# Nanobody swaps against a Sphingomonadales thioredoxin-like domain

The covered surface runs from the target's N-terminal tail, across neighbouring strands, to an acidic helix. The target is a thioredoxin-like fold domain-containing protein from a Sphingomonadales bacterium, and the binder is a nanobody. All structures and binding outcomes here are computed, not measured.

Target: MPIESPKQKLYIELITGSSCPACVTIKERLKTIIDELNPEQINFQEIDVLEEIDYAVELGVINTPAIVLNGKLAFSAVPSLKKLRNTLQDYLK

Starting nanobody: DVQLQESGGGLVQAGGSLRLSCAASGSDLNIIIMGWWRQAPGKEREFVARITNAGYTKLADSVKGRFTISIDSAENTLALQMNRLKPEDTAVYYCFAIQGRQYWGQGTQVTVSS

The predicted pose of the binder on its target:
């Protein structure tokens, strides 16, 4: 019997740093929104900025946390919950 | 549209190696991220690795030091070198690519026997 996988539509990278309480908060918000929307279509990865400095610089990340959607910087400051949810929903359309 | 075709899966003894390949085809290819996702029966999907078009890699902690991801940009062919394989690496491995939206292959079975 073939195994089928639903199509993933959104790849999220959360760029975090050490001693970053806002990073903890936004990570939990992202996990909650992902579960509300469609976890089968969303891949979420956390990126330690110190481990991938050159990648973060290329993306234009200045501060943590930063939210990268499908390989492009989408939020360089913590967005409102409504704006975050609406933006992620648009990627799933 | 982007079409992805995986190959290189199979049955291997624990401690062995496999090399997975994923060929991308389509018109006007401009892929910015390629990578691998795996899923074992009855388990949630697990991120394995991705590489960006500039060569930046990310591997899951569970495979760091054992797996290497690479891309031949001239042929849009992604490779995953898997060394020191363990039974818990048993899964269907799916290639994915991002070009505006995401694309997935059909998957290739990797089975690691003890």
């Amino acid at each position: 019997m073939p195994i089928e996988s639903p199509k993933q539509k959104l790849y999220i990278e959360l760029i975090t740093g050490s001693s970053c309480p806002a990073c903890v908060t936004i990570k939990e918000r992202l996990k909650t929104i992902i579960d509300e929307l469609n976890p089968e279509q969303i891949n979420f990865q956390e990126i330690d900025v110190l481990e991938e400095i050159d990648y973060a610089v290329e993306l234009g990340v200045i501060n943590t946390p930063a939210i990268v959607l499908n390989g492009k910087l989408a939020f360089s400051a913590v967005p409102s919950l409504k704006k975050l949810r609406n933006t992620l929903q648009d990627y799933l359309k | 549209d982007v079409q992805l075709q995986e190959s290189g899966g199979g049955l291997v003894q624990a401690g062995g190696s496999l090399r997975l390949s994923c060929a991308a085809s389509g018109s006007d290819l401009n892929i910015i991220i390629m990578g691998w996702w795996r899923q074992a029966p009855g388990k949630e999907r697990e991120f394995v690795a991705r590489i960006t078009n500039a060569g930046y890699t990310k591997l899951a902690d569970s495979v760091k030091g054992r797996f290497t991801i690479s891309i031949d940009s001239a042929e849009n062919t992604l490779a995953l070198q898997m060394n020191r394989l363990k039974p818990e690496d048993t899964a269907v491995y799916y290639c994915f690519a991002i070009q505006g939206r995401q694309y997935w292959g059909q998957g290739t079975q990797v089975t690691v026997s003890s």

Numbering is sequential along each chain, with no antibody scheme. At the start, the binder's CDR2 faces target Glu52, Asp54, Tyr55 and Glu58, while CDR1, CDR3 and the framework gather around target Tyr11 and the tail. Each candidate makes swaps in the working design, the best binder so far.

## R50V+Y56W+F96H

Set against the starting design, R50V+Y56W+F96H shows far inferior predicted binding. No reliable binding mode emerges. Binder Arg50 forms salt bridges with target Glu13 and Glu52 and a hydrogen bond to Tyr11, none of which valine can make. That is a plausible cause, but enlarging binder Tyr56 on the helix or replacing Phe96, which has no stable target contact, may also matter.

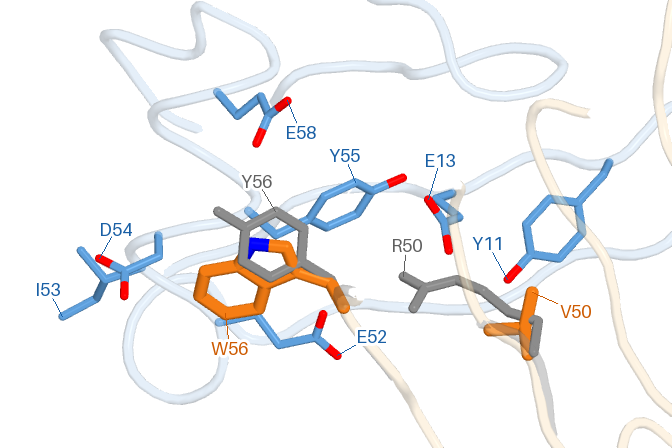
R50V and Y56W are laid onto the earlier pose near target Tyr11, Glu13, Glu52 and Tyr55, with old side chains gray, new ones orange and target residues blue. The close-ups each come from a single predicted structure, whose polar contacts are dashed; the text counts only contacts that most of the models share.

## A54K+K58R+Q102L

With A54K+K58R+Q102L, the modelled complex strengthens. Binder Lys54 rests against target Glu58, which alanine only grazes. Arg58 keeps lysine's contact with target Ile47 and adds a salt bridge to Glu52 and a hydrogen bond to the Glu46 backbone.

In CDR3, Leu102 gives up glutamine's hydrogen bond to target Gln8 but stays against Gln8 and Lys9, while binder Trp104 gains a bond to the Gln8 backbone. The credit cannot be divided, and all three swaps enter the working design.

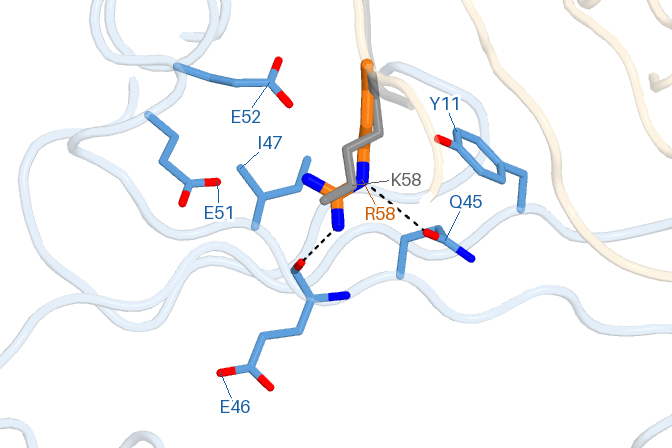
K58R is shown with target Glu46, Ile47, Glu51 and Glu52.

## T52Y

Given T52Y, the candidate is expected to fall short of the working design. Binder Thr52 touches target Tyr55; tyrosine also reaches Glu58 and Leu59, and binder Lys54 gains a salt bridge to Glu58. These added contacts do not explain the decline.

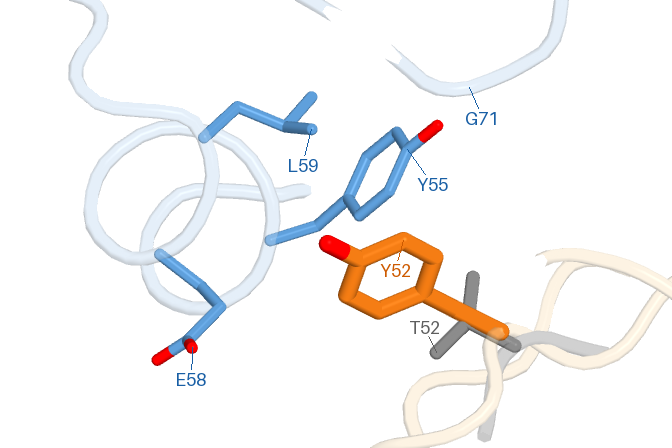
T52Y is shown with target Tyr55, Glu58 and Leu59.

## I98V

Against the working design, I98V is predicted to bind far more weakly. Binder Ile98 in CDR3 lies against target Tyr11 and Asn70. Valine is only one carbon smaller, yet the complex cannot be placed with confidence, suggesting that isoleucine's full reach matters.

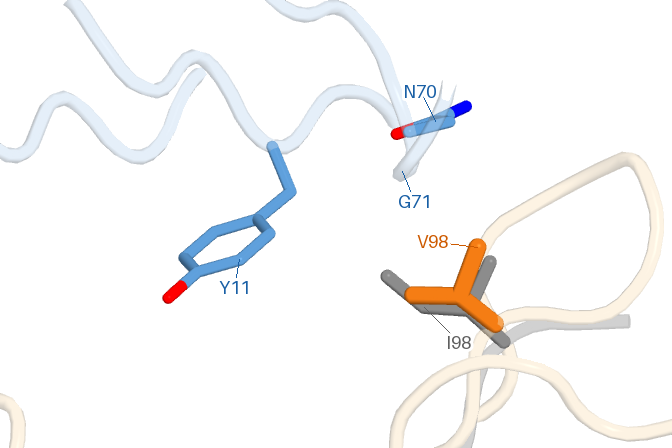
I98V is shown with target Tyr11, Asn70 and Gly71.

## I33N

Owing to I33N, the modelled complex weakens sharply. Binder Ile33 in CDR1 only brushes target Tyr11, Tyr55 and Gly71, yet asparagine leaves no dependable arrangement. A polar amide may be poorly suited to the space beside these rings.

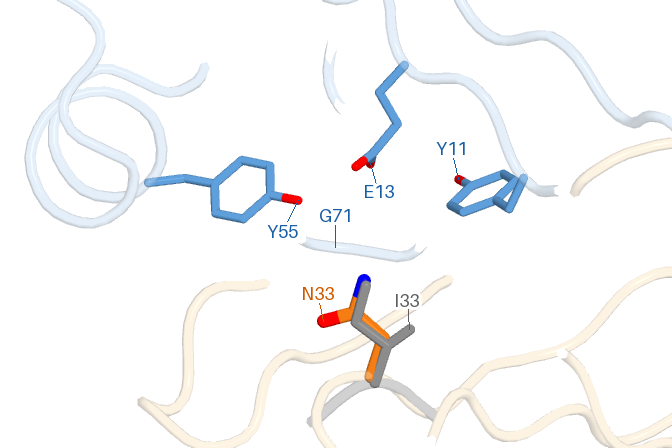
I33N is shown with target Tyr11, Tyr55 and Gly71.

## I33Y

The I33Y candidate is expected to fall far behind the working design. A ring in place of isoleucine could in principle stack with the target's tyrosines, but no convincing complex forms. It may be too bulky or rigid here.

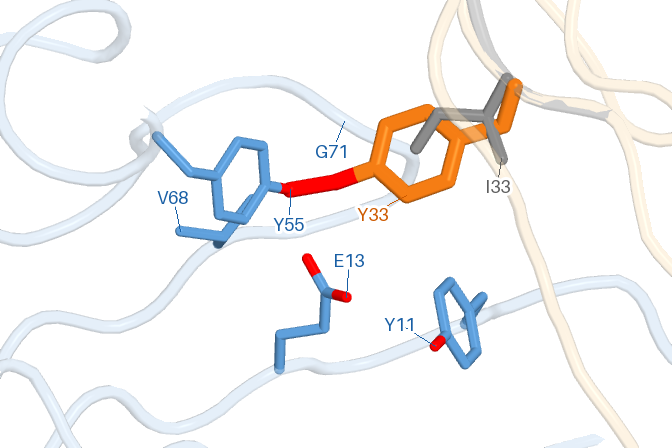
I33Y is shown with target Tyr11, Tyr55 and Gly71.

## T57A

Compared with the working design, T57A has superior predicted binding. Threonine and alanine at this CDR2 position both merely skim target Glu52. Elsewhere, the backbone of binder Gly100 gains a hydrogen bond to target Asn70, so the benefit may be indirect. Ala57 is carried forward.

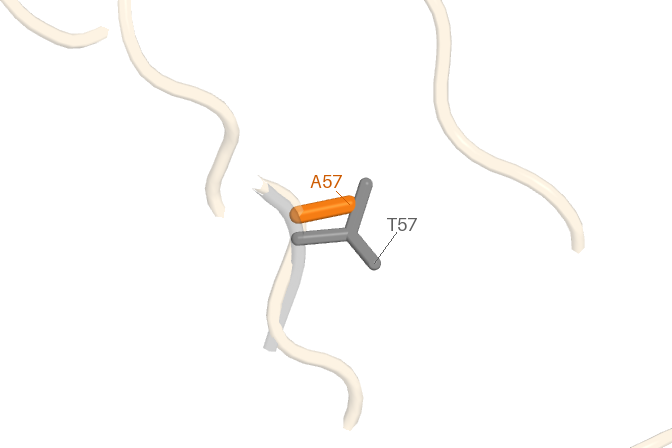
T57A is shown with no target residue close enough to draw.

## I33M

With I33M, the predicted complex grows stronger. Methionine settles against target Tyr11, replacing isoleucine's glancing contacts, and binder Trp37 now meets the same ring. Binder Ile98 loses Tyr11, and the Gly100 hydrogen bond disappears. A flexible, unbranched nonpolar chain probably fits this space more closely. Met33 joins the working design.

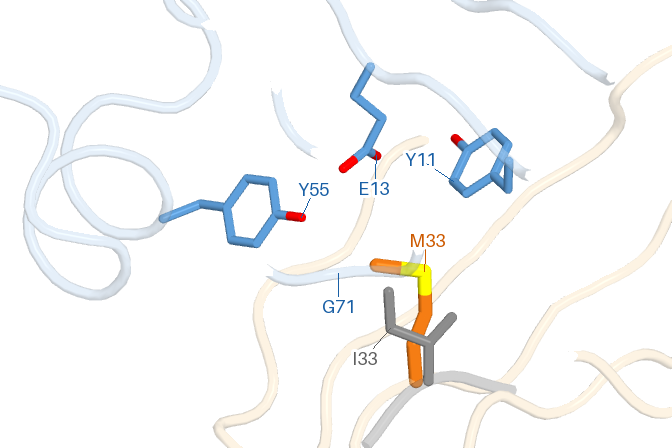
I33M is shown with target Tyr11, Tyr55 and Gly71.

## Y56F+R58M+L102I

Given Y56F+R58M+L102I, binding is expected to fall below that of the working design. Binder Phe56 keeps tyrosine's helix contacts, and Ile102 shifts from target Gln8 toward Tyr11 and Asn70.

Met58 touches target Gln45 and Ile47 but lacks arginine's backbone hydrogen bond and its salt bridges, which by now include both Glu51 and Glu52. Binder Arg50 also loses its bridge to Glu52. Lost charge pairing is a likely cause, though the swaps are not separated.

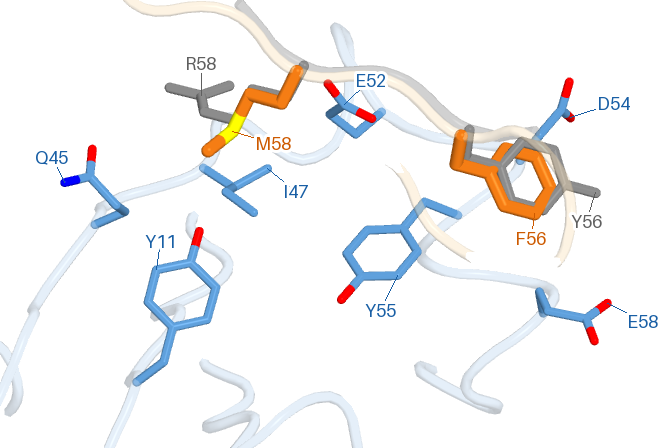
R58M and Y56F are shown with target Ile47, Glu52, Asp54, Tyr55 and Glu58.

## L102F

Beside the working design, L102F is far inferior in predicted binding. Binder Leu102 lies along target Gln8, Lys9 and Leu10, whereas phenylalanine misses Leu10. Binder Trp37 also loses Tyr11, and Arg58 loses its bridge to Glu51. The ring appears to unsettle the fit well beyond its own site.

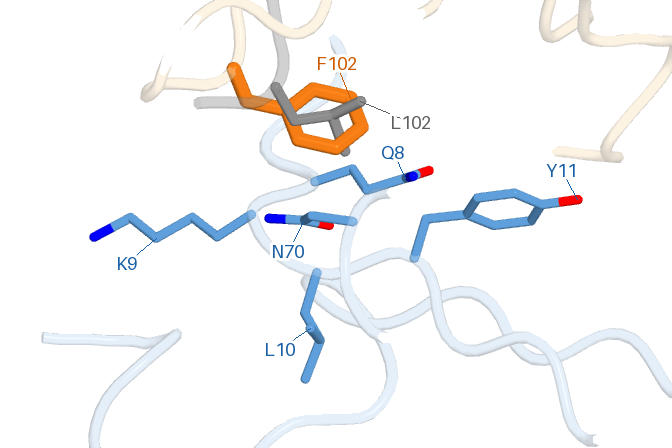
L102F is shown with target Gln8, Lys9 and Leu10.

## Y56G+R58G+L102A

Under Y56G+R58G+L102A, the modelled complex becomes much weaker. Binder Gly56 gives up the helix contacts, Gly58 retains only a trace of contact with target Glu52, and Ala102 reaches only Lys9. Binder Arg50 loses its bridge to Glu13. A new hydrogen bond from binder Thr52 to target Glu58 apparently cannot offset removing so much side chain.

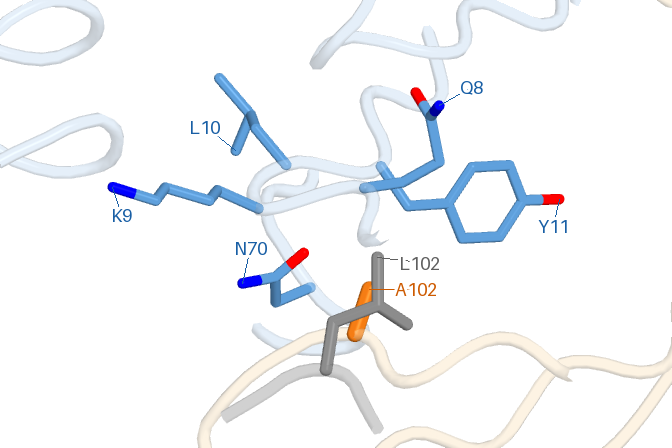
L102A is shown with target Gln8, Lys9 and Leu10.

## M33W+A57E+L102I

The M33W+A57E+L102I candidate is expected to trail the working design by a wide margin. It has no trustworthy docked structure. Binder Trp33 may crowd target Tyr11, Glu57 brings negative charge near target Glu52, and Ile102 changes the branching beside the tail. Any of these could contribute.

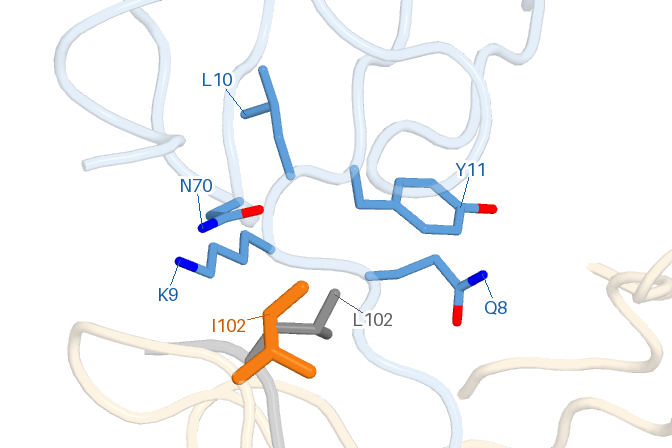
L102I is shown with target Gln8, Lys9, Leu10 and Tyr11.

## M33L

When M33L is set against the working design, its predicted binding is far poorer. Leucine makes only marginal contact with target Tyr11 and Tyr55. Binder Phe47 and Ile98 gain Tyr11, but Trp37 loses it, and the Arg58 bridge to target Glu51 breaks. Since isoleucine and methionine both fare better, shape seems to matter beyond hydrophobicity.

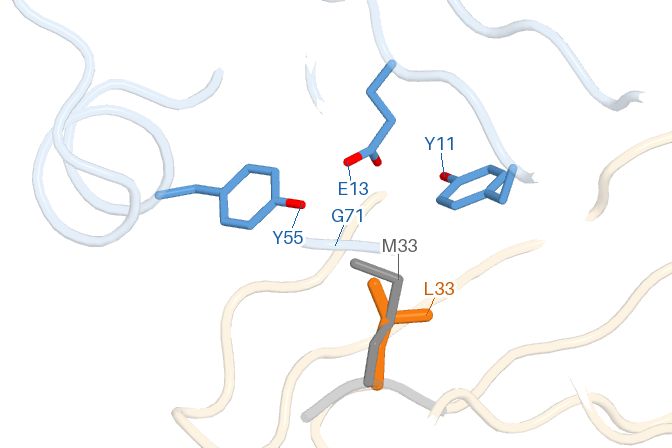
M33L is shown with target Tyr11 and Tyr55.

## Y56K

Owing to Y56K, the computed complex weakens. Binder Tyr56 spans target Asp54, Tyr55 and Glu58, while lysine touches only Asp54 and makes no salt bridge. Binder Arg58 also loses its bridge to Glu51. Despite the nearby acids, this spot seems to prefer a broad ring to a positive charge.

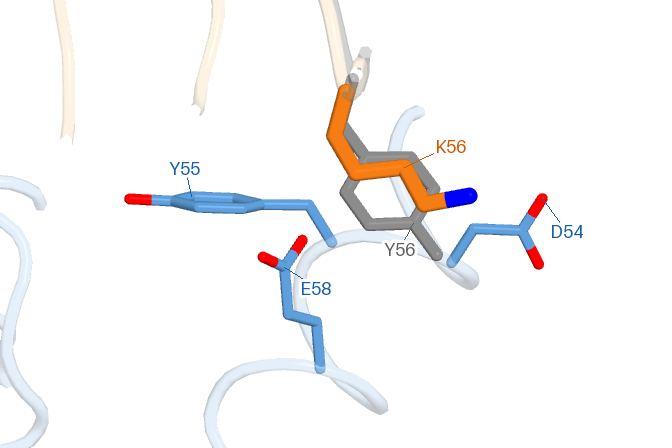
Y56K is shown with target Asp54, Tyr55 and Glu58.

## L102R

Given L102R, the candidate is expected to bind far less well than the working design. Arginine hydrogen-bonds to target Asn43 and the Leu10 backbone and touches Tyr11, but abandons leucine's contacts with Gln8 and Lys9. The new bonds may not repay the cost of burying a charge and leaving that stretch.

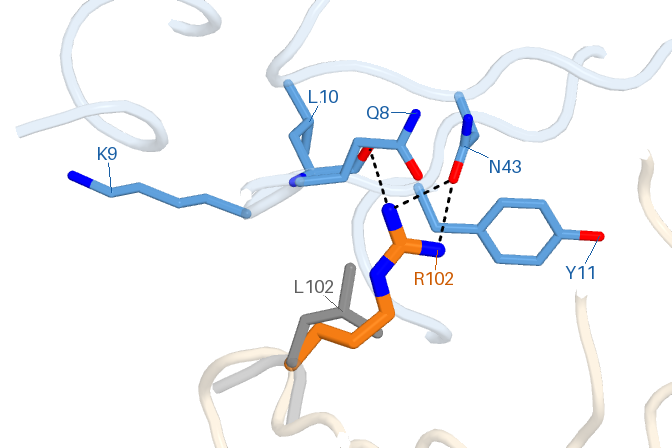
L102R is shown with target Leu10, Tyr11 and Asn43.

## T52Y+K54S+R58Y

Relative to the working design, T52Y+K54S+R58Y has far inferior predicted binding. The binder finds no credible position. The swaps strip two positive charges from CDR2, including Arg58's pairing with target Glu51 and Glu52, and add Tyr52, already unfavorable alone. Their individual shares are unknown.

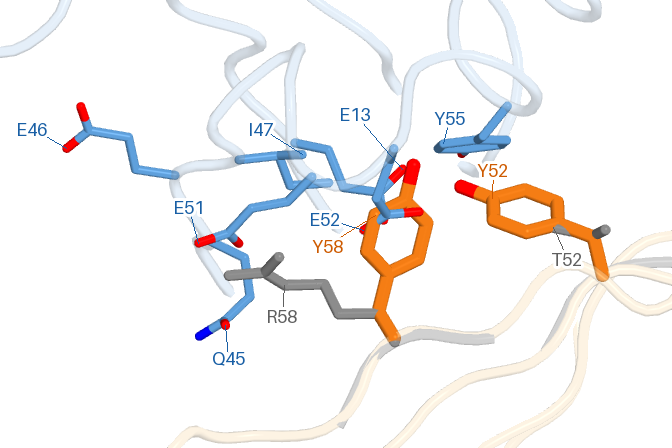
R58Y and T52Y are laid onto the earlier pose near target Ile47, Glu51, Glu52 and Tyr55.

## I98Y

With I98Y, the modelled complex weakens greatly. The binder adopts a different pose: in place of isoleucine's contact with target Asn70, tyrosine meets Gly17, Val49 and Leu50 and hydrogen-bonds to Thr64. The original site may lack room for the ring.

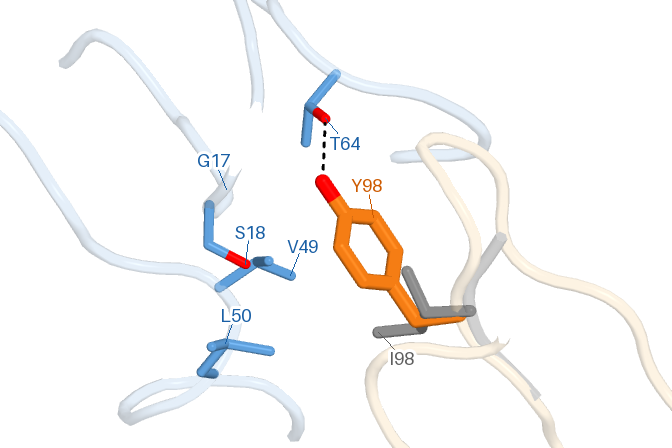
I98Y is shown with the old binder laid onto the new pose, near target Gly17, Val49, Leu50 and Thr64.

## M33F

The M33F candidate is expected to fall far short of the working design. Where methionine lies against target Tyr11, phenylalanine yields no well-defined complex. This echoes tyrosine at the same position and points to ring shape, more than the hydroxyl, as the difficulty.

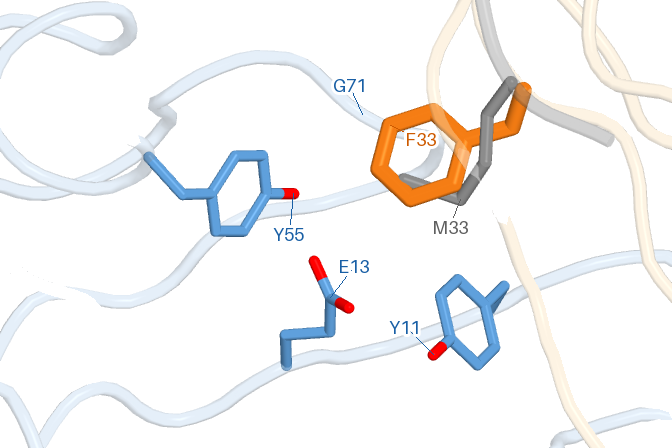
M33F is shown with target Tyr11, Tyr55 and Gly71.

## The resulting design and what the target wants

The best design carries I33M+A54K+T57A+K58R+Q102L. It is predicted to bind far better than the start, with a confidently modelled interface.

Final nanobody: DVQLQESGGGLVQAGGSLRLSCAASGSDLNIIMMGWWRQAPGKEREFVARITNKGYARLADSVKGRFTISIDSAENTLALQMNRLKPEDTAVYYCFAIQGRLYWGQGTQVTVSS

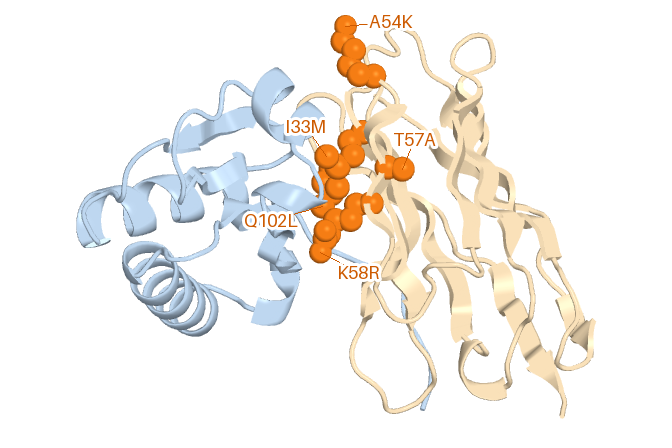
The whole final complex has the target in pale blue, the binder in pale orange and the side chains that differ from the start as orange spheres.

On the target's acidic side, the predictions favor arginines at binder positions 50 and 58, pairing with target Glu13, Glu51 and Glu52, although neither position is tested alone. They favor aromatic Tyr56 across the helix and small residues at 52 and 57. Lys54 beside target Glu58 has support only as part of a combined swap.

Around target Tyr11 and the tail, they favor closely fitted nonpolar side chains: binder Met33 on Tyr11, Ile98 on Asn70, and Leu102 along Gln8 to Leu10. Binder Trp37, Tyr94 and Trp104 add aromatic contacts but are never varied.

The predictions argue against rings at binder positions 33, 52, 98 and 102, lysine at 56, arginine at 102, and stripping positive charge from CDR2. Even conservative swaps such as I98V and M33L are costly in the models, and extra contacts alone do not ensure better predicted binding.